# Nanobody mutations at the C-terminal region of a putative arsenate reductase

A phenylalanine set among glutamates marks the site examined here, a helical surface and adjoining tail on a putative arsenate reductase from Gammaproteobacteria. The binder is a 122-residue nanobody (VHH). All structures and effects on binding are computed, not measured, and reflect how a structure prediction model rates each interface.

Target sequence: MRLYYNPRCSKSRTALSLLEDAGQVVEVVDYLKAPPGAAELASLIEALDTAPASLVRTTDTAFADSGYTENTLDRDSVVTLLVAQPALMQRPLLVTDTAALIARPPERLFELIDSRQDTHS

Starting nanobody: QVQLVESGGALVQPGGSLRLSCAASGFTGTALLSRWYRQAPGKEREWVAGITYFRGRTSYEDSVEGRFTISRDDARNTVYLQMNSLKPEDTAVYYCTKLVYDESREKVYNYWGQGTQVTVSS

The predicted pose of the binder on its target:
């Protein structure tokens, strides 16, 4: 599984800590240092169980300045926007082979944890 | 203190049904995941089923899928295991667990019950 994360985001740090406490092996992606390309973003949108707009930080002032509104965001416009402005990507984002979840609040990440696996306590 | 108490274990004939209960008390955090495990004499403890608390996703071990159903009643802080079409190989002590997020400590804790005996015998 993979965690898209910003180390300056408290919810991202909490999500990582919860995964570590639960003994989960996760690839951590600092998406500001290694921004996902168009193909990767399209794949993330397909893995989400929510609308493409959920991958965008629509409450950020940079989004208000982008010329998009939440109602105009679709798969293609989200990809275009996040390629140009990776800082607008919603986080933390947990991704498995079959699904993706925006972990806000962070403890929601346990929806995607395989319940068969042992967890630390 | 979180306490988990299993109940409902009994002796039943093959093909019978039971409902196990796992009552939680002293809960002060956010429930994340509840699971059922079982341990037969002389065998390793094995995972049986799980249910999540955000979306209520359920999962089952292959040998029980279609026969067992995990569910929860949040008002009673209770998780259930409905066991149908019981077989002698289902004979075990059944344990429940609860994964709980403690926001004040920013930690996840996994709690265990003491178990309830299920015996399937003719």
């Amino acid at each position: 599984m993979r965690l898209y994360y910003n180390p300056r985001c408290s919810k991202s740090r909490t999500a990582l800590s919860l995964l570590e406490d639960a003994g989960q092996v996760v690839e951590v992606v600092d998406y500001l240092k290694a921004p996902p390309g168009a193909a990767e973003l399209a794949s993330l949108i397909e893995a989400l169980d929510t609308a493409p707009a959920s991958l965008v930080r629509t409450t950020d002032t940079a989004f208000a300045d982008s010329g998009y509104t939440e109602n105009t965001l679709d798969r293609d416009s989200v990809v275009t926007l996040l390629v140009a402005q990776p800082a607008l990507m919603q986080r933390p984002l947990l991704v498995t082979d079959t699904a993706a979840l925006i972990a806000r609040p962070p403890e929601r990440l346990f929806e995607l944890i395989d319940s068969r696996q042992d967890t630390h306590s | 203190q979180v306490q988990l108490v299993e109940s409902g274990g009994a002796l039943v004939q093959p093909g019978g049904s039971l409902r196990l209960s796992c009552a939680a008390s002293g809960f002060t955090g956010t429930a994340l995941l509840s699971r059922w495990y079982r341990q037969a004499p002389g065998k390793e403890r094995e995972w049986v089923a799980g249910i999540t608390y955000f979306r209520g996703r359920t999962s089952y071990e292959d040998s029980v899928e279609g026969r067992f159903t995990i569910s929860r009643d949040d008002a009673r802080n209770t998780v259930y295991l409905q066991m149908n079409s019981l077989k002698p190989e289902d004979t075990a002590v059944y344990y429940c667990t609860k994964l709980v997020y403690d926001e004040s400590r920013e930690k996840v804790y996994n709690y265990w019950g003491q178990g309830t005996q299920v015996t399937v015998s003719s």

Residues are numbered sequentially along each chain, without an antibody numbering scheme. All mutations are in the nanobody. Each design is compared with the parent, the best design so far, and its mutations are carried forward only where stated.

## CDR contacts along the helices and tail

Design 1, L33G in CDR1, scores far below the parent. The leucine rests against target S115, and the glycine variant cannot be placed reliably. Losing the side chain probably removes packing and loosens the loop.

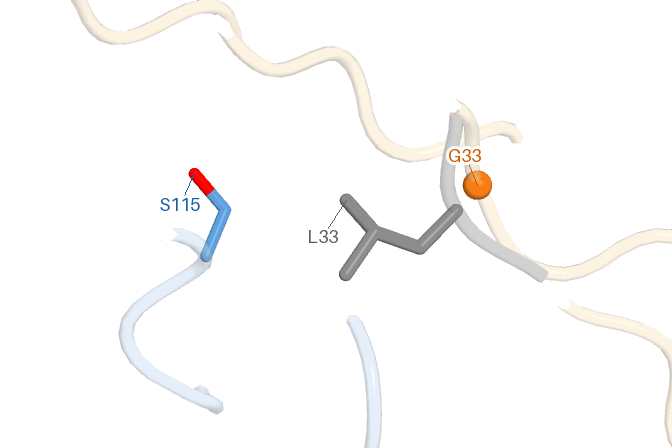
L33G overlaid on the parent's pose near target S115, with the old residue gray, the new one orange and the target blue. Dashes in these pictures mark polar contacts in a single prediction; a bond that most other predictions lack is treated as absent in the text.

Design 2, T52N+L99W, is predicted to impair binding severely. In the parent, CDR2 T52 hydrogen-bonds to target E111, and CDR3 L99 lies against target F110 and T119. The variant has no dependable pose. Tryptophan may be too bulky, but the two effects are not separated.

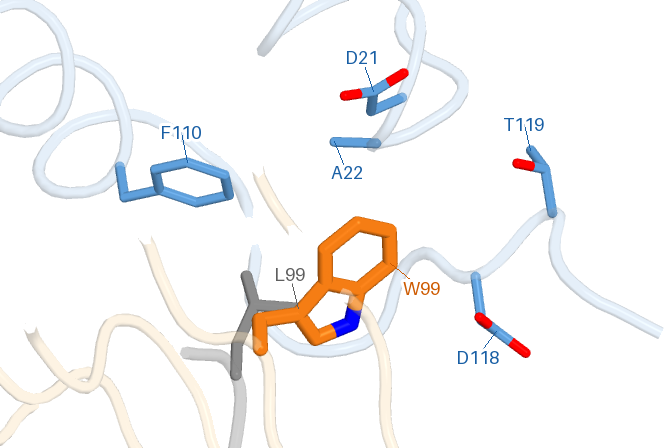
L99W with target D21, A22, F110, D118 and T119.

With K107G in CDR3, design 3, the modelled interface deteriorates. The lysine only grazes target D21, yet placement becomes uncertain without it. Direct contacts explain little, although a positive charge may suit this acidic surface.

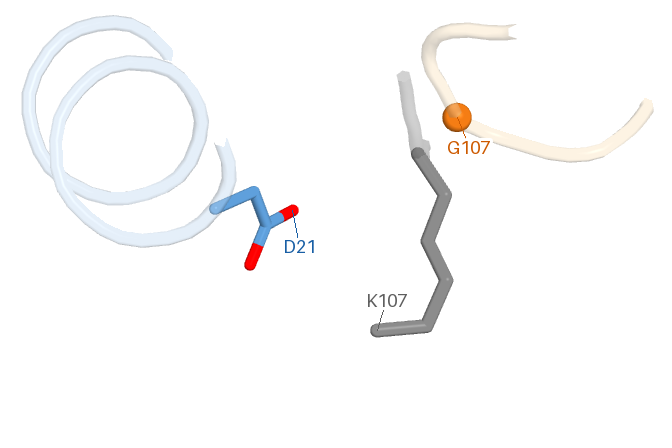
K107G with target D21.

Design 4 carries T30Q in CDR1 and scores far below the parent. The threonine lies at the fringe of the site near target E107, and the glutamine variant has no well-defined binding mode. So slight a contact does not account for the drop.

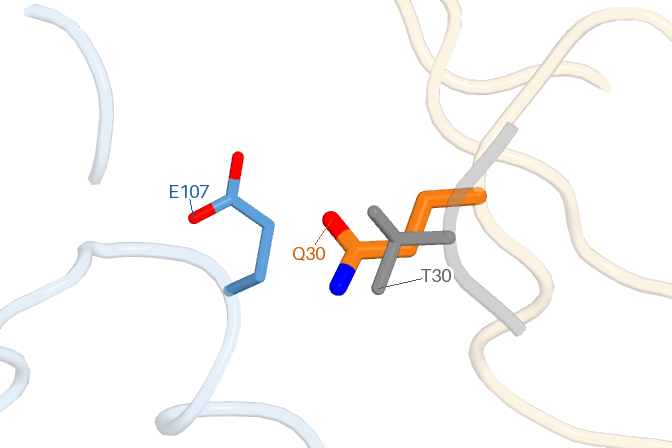
T30Q with target E107.

Design 5 combines T52I+F54Y in CDR2, and the modelled interface deteriorates sharply. In the parent, T52 hydrogen-bonds to target E111, while F54 leans on target R108 and E111. Isoleucine cannot form that side-chain bond and tyrosine adds a hydroxyl, so either could underlie the variant's unreliable placement.

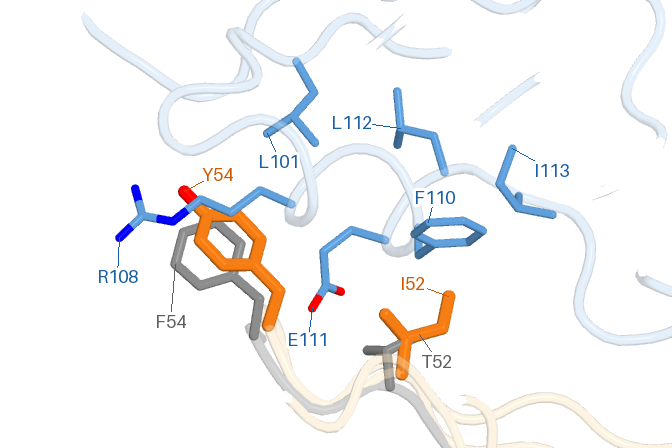
T52I+F54Y overlaid on the parent's pose, with target L101, R108, F110, E111, L112 and I113.

In design 6, V108N in CDR3 is predicted to impair binding greatly. The valine makes a nonpolar contact with target F110, and no convincing pose emerges with asparagine. A polar amide is probably a poor partner for this aromatic ring.

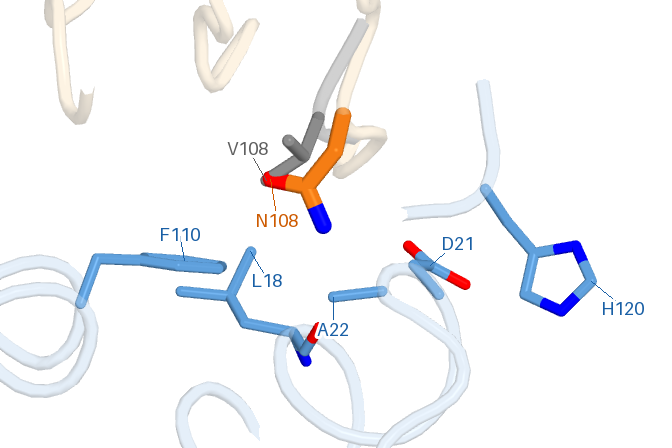
V108N overlaid on the parent's pose, with target L18, D21, A22, F110 and H120.

Design 7, F54V in CDR2, scores far below the parent. The phenylalanine lies against target R108 and E111, whereas the variant's position is uncertain. Short, branched valine probably cannot cover the aliphatic stems of these charged residues as a ring does.

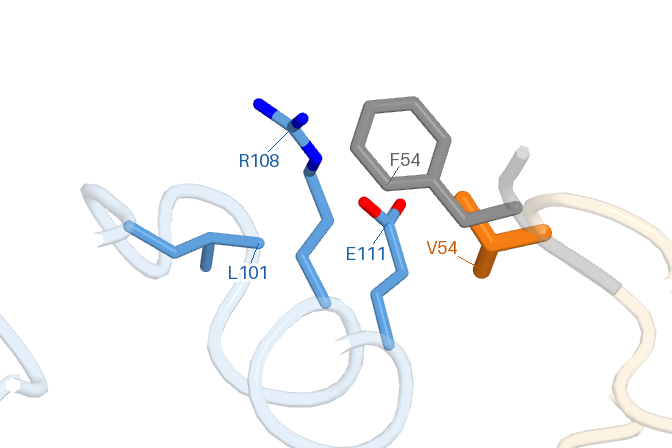
F54V with target L101, R108 and E111.

## CDR3 and the helix bearing target D21

Design 8, E106G in CDR3, scores above the parent and replaces it. The glutamate brushes target D21, and glycine lightly touches both L18 and D21. Removing a negative charge near an aspartate may ease repulsion, or glycine may let the loop relax. Elsewhere, nanobody R57 gains a hydrogen bond to the target I113 backbone, while R35 loses its packing against target S115 and S59 its hydrogen bond there.

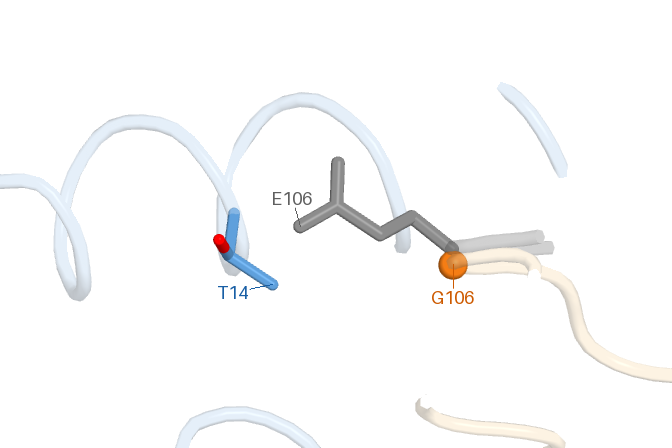
E106G with target T14.

Design 9, L99Q in CDR3, is predicted to improve binding and becomes the parent. Leucine contacts target F110, whereas glutamine sits against target A22 and hydrogen-bonds to its backbone, plausibly giving the loop a polar anchor. The pose also shifts, so the benefit may not be purely local. Among other changes, nanobody W47 bonds to the backbone of target S115 instead of its side chain, and nanobody L32 no longer packs against target E107.

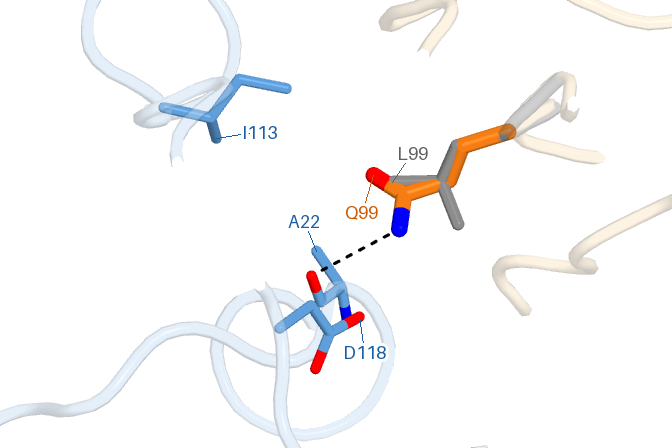
L99Q with the previous binder overlaid on the new pose, showing target A22, I113 and D118.

## Around target F110 and the tail backbone

Design 10, R35H in CDR1, scores far below the parent. The arginine hydrogen-bonds to the backbone of target D114 and S115, and the histidine variant lacks a trustworthy pose. Shorter and mostly neutral, histidine probably offers neither the reach nor the charge that suits this acidic tail.

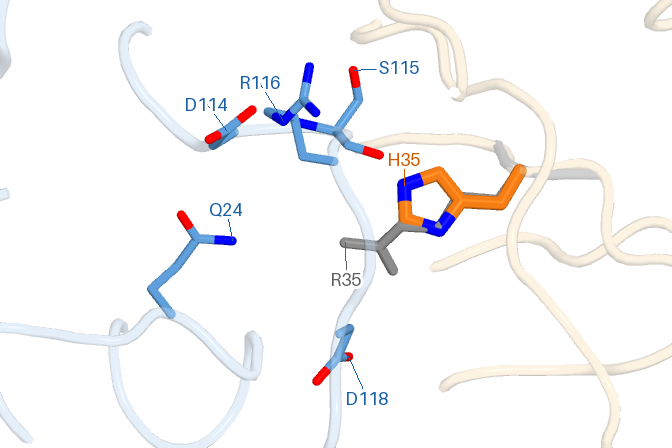
R35H overlaid on the parent's pose, with target Q24, D114, S115, R116 and D118.

With Y101R in CDR3, design 11, the modelled interface deteriorates markedly. Tyrosine nestles against target L18, E107 and F110 and hydrogen-bonds to E107. The arginine variant cannot be positioned with confidence, suggesting that attraction to E107 is no substitute for aromatic packing.

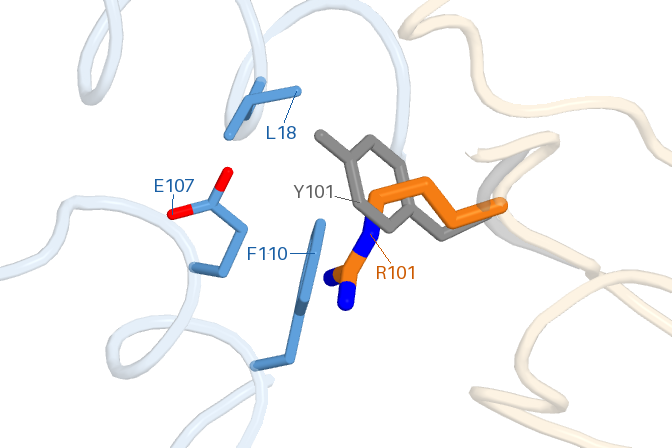
Y101R overlaid on the parent's pose, with target L18, E107 and F110.

Design 12, L32V+T52N, is predicted to improve binding, and both mutations are kept. In CDR1, valine retains leucine's contact with target F110 but gives up I113. In CDR2, threonine by now only skims target I113 and S115, whereas asparagine hydrogen-bonds to the backbone of F110 and I113. Nanobody R35 and R55 also gain packing against target D118 and E111, respectively. The new bonds may explain the gain, but neither mutation is tested alone. T52N also appears in design 2, so its companion mutation or the parent probably matters.

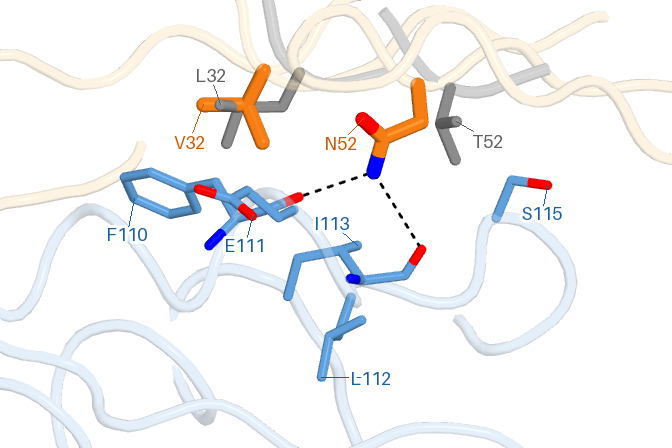
L32V+T52N with target F110, E111, L112, I113 and S115.

Design 13, Y101L in CDR3, scores far below the parent. Tyrosine's packing against target L18, E107 and F110 and its bond to E107 give way to an uncertain pose. Together with Y101R, this suggests that the position needs the ring, its hydroxyl or both.

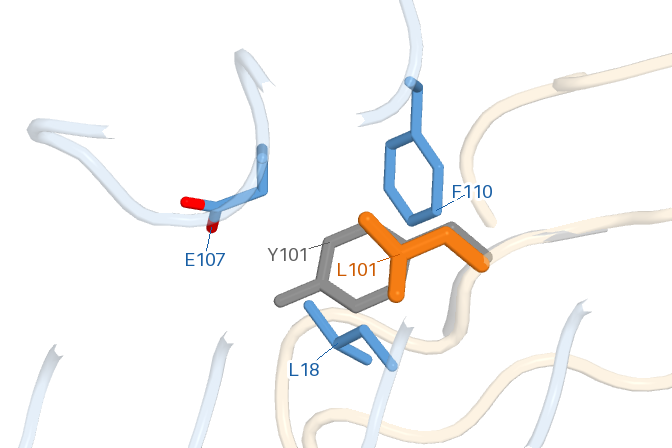
Y101L overlaid on the parent's pose, with target L18, E107 and F110.

In design 14, I51T in CDR2 is predicted to impair binding severely. Both residues make only marginal contact with target S115. However, nanobody R35 loses its packing and salt bridge with target D118, and framework W47 its bond to the S115 backbone. Isoleucine may support the fold that positions these side chains.

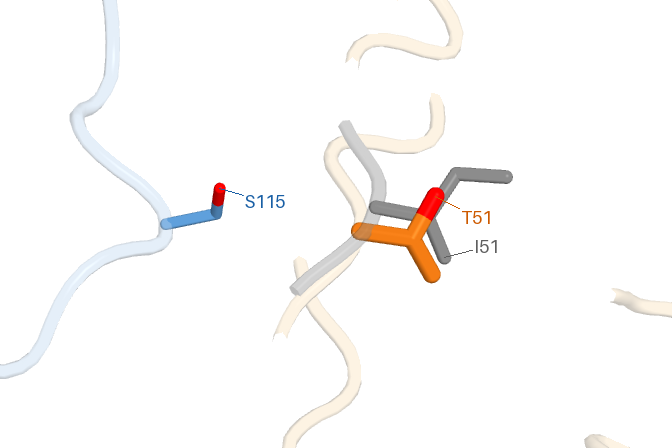
I51T with target S115.

Design 15, L33H in CDR1, scores below the parent. Histidine preserves leucine's packing against target I113 and S115 and adds hydrogen bonds to S115 and the I113 backbone. The contacts thus do not explain the decline, though burying a polar ring may cost more than the bonds return.

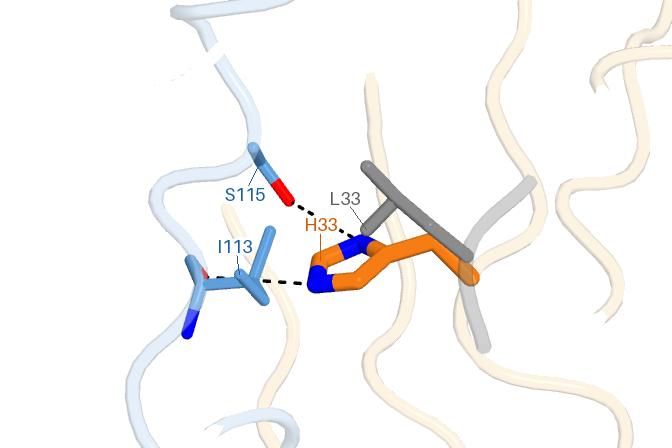
L33H with target I113 and S115.

## The whole interface

The best design is design 12, which carries L32V+T52N+L99Q+E106G and scores far above the starting nanobody. Its interface is predicted with moderate confidence.

Final nanobody: QVQLVESGGALVQPGGSLRLSCAASGFTGTAVLSRWYRQAPGKEREWVAGINYFRGRTSYEDSVEGRFTISRDDARNTVYLQMNSLKPEDTAVYYCTKQVYDESRGKVYNYWGQGTQVTVSS

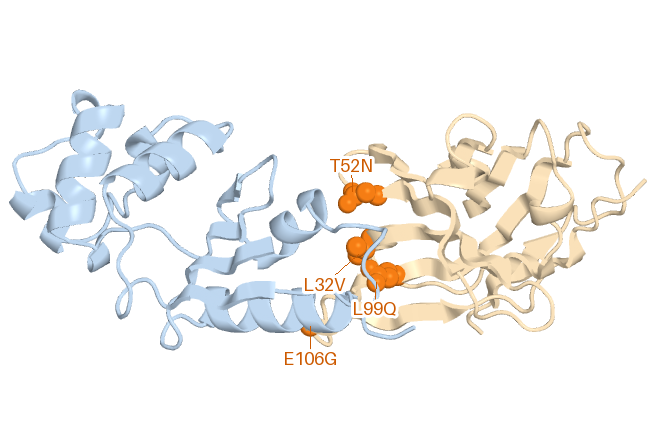
The final complex, with the target pale blue, the nanobody pale orange and side chains that differ from the start as orange spheres.

The predictions favor nonpolar and aromatic cover for target F110, supplied by nanobody V32, F54, Y101 and V108, with L33 against target I113 and S115. Around this core they favor polar groups that reach the target backbone: N52 at F110 and I113, Q99 at A22, and R35 and W47 along the tail. Nanobody R35 and R55 add salt bridges to the acidic surface, and glycine is preferred to glutamate at position 106.

In the nanobody, the predictions argue against shrinking L33 or F54, replacing Y101 with a nonaromatic residue, shortening R35, or making positions 33 and 108 polar. They also favor keeping T30, I51 and K107, despite how little these touch the target.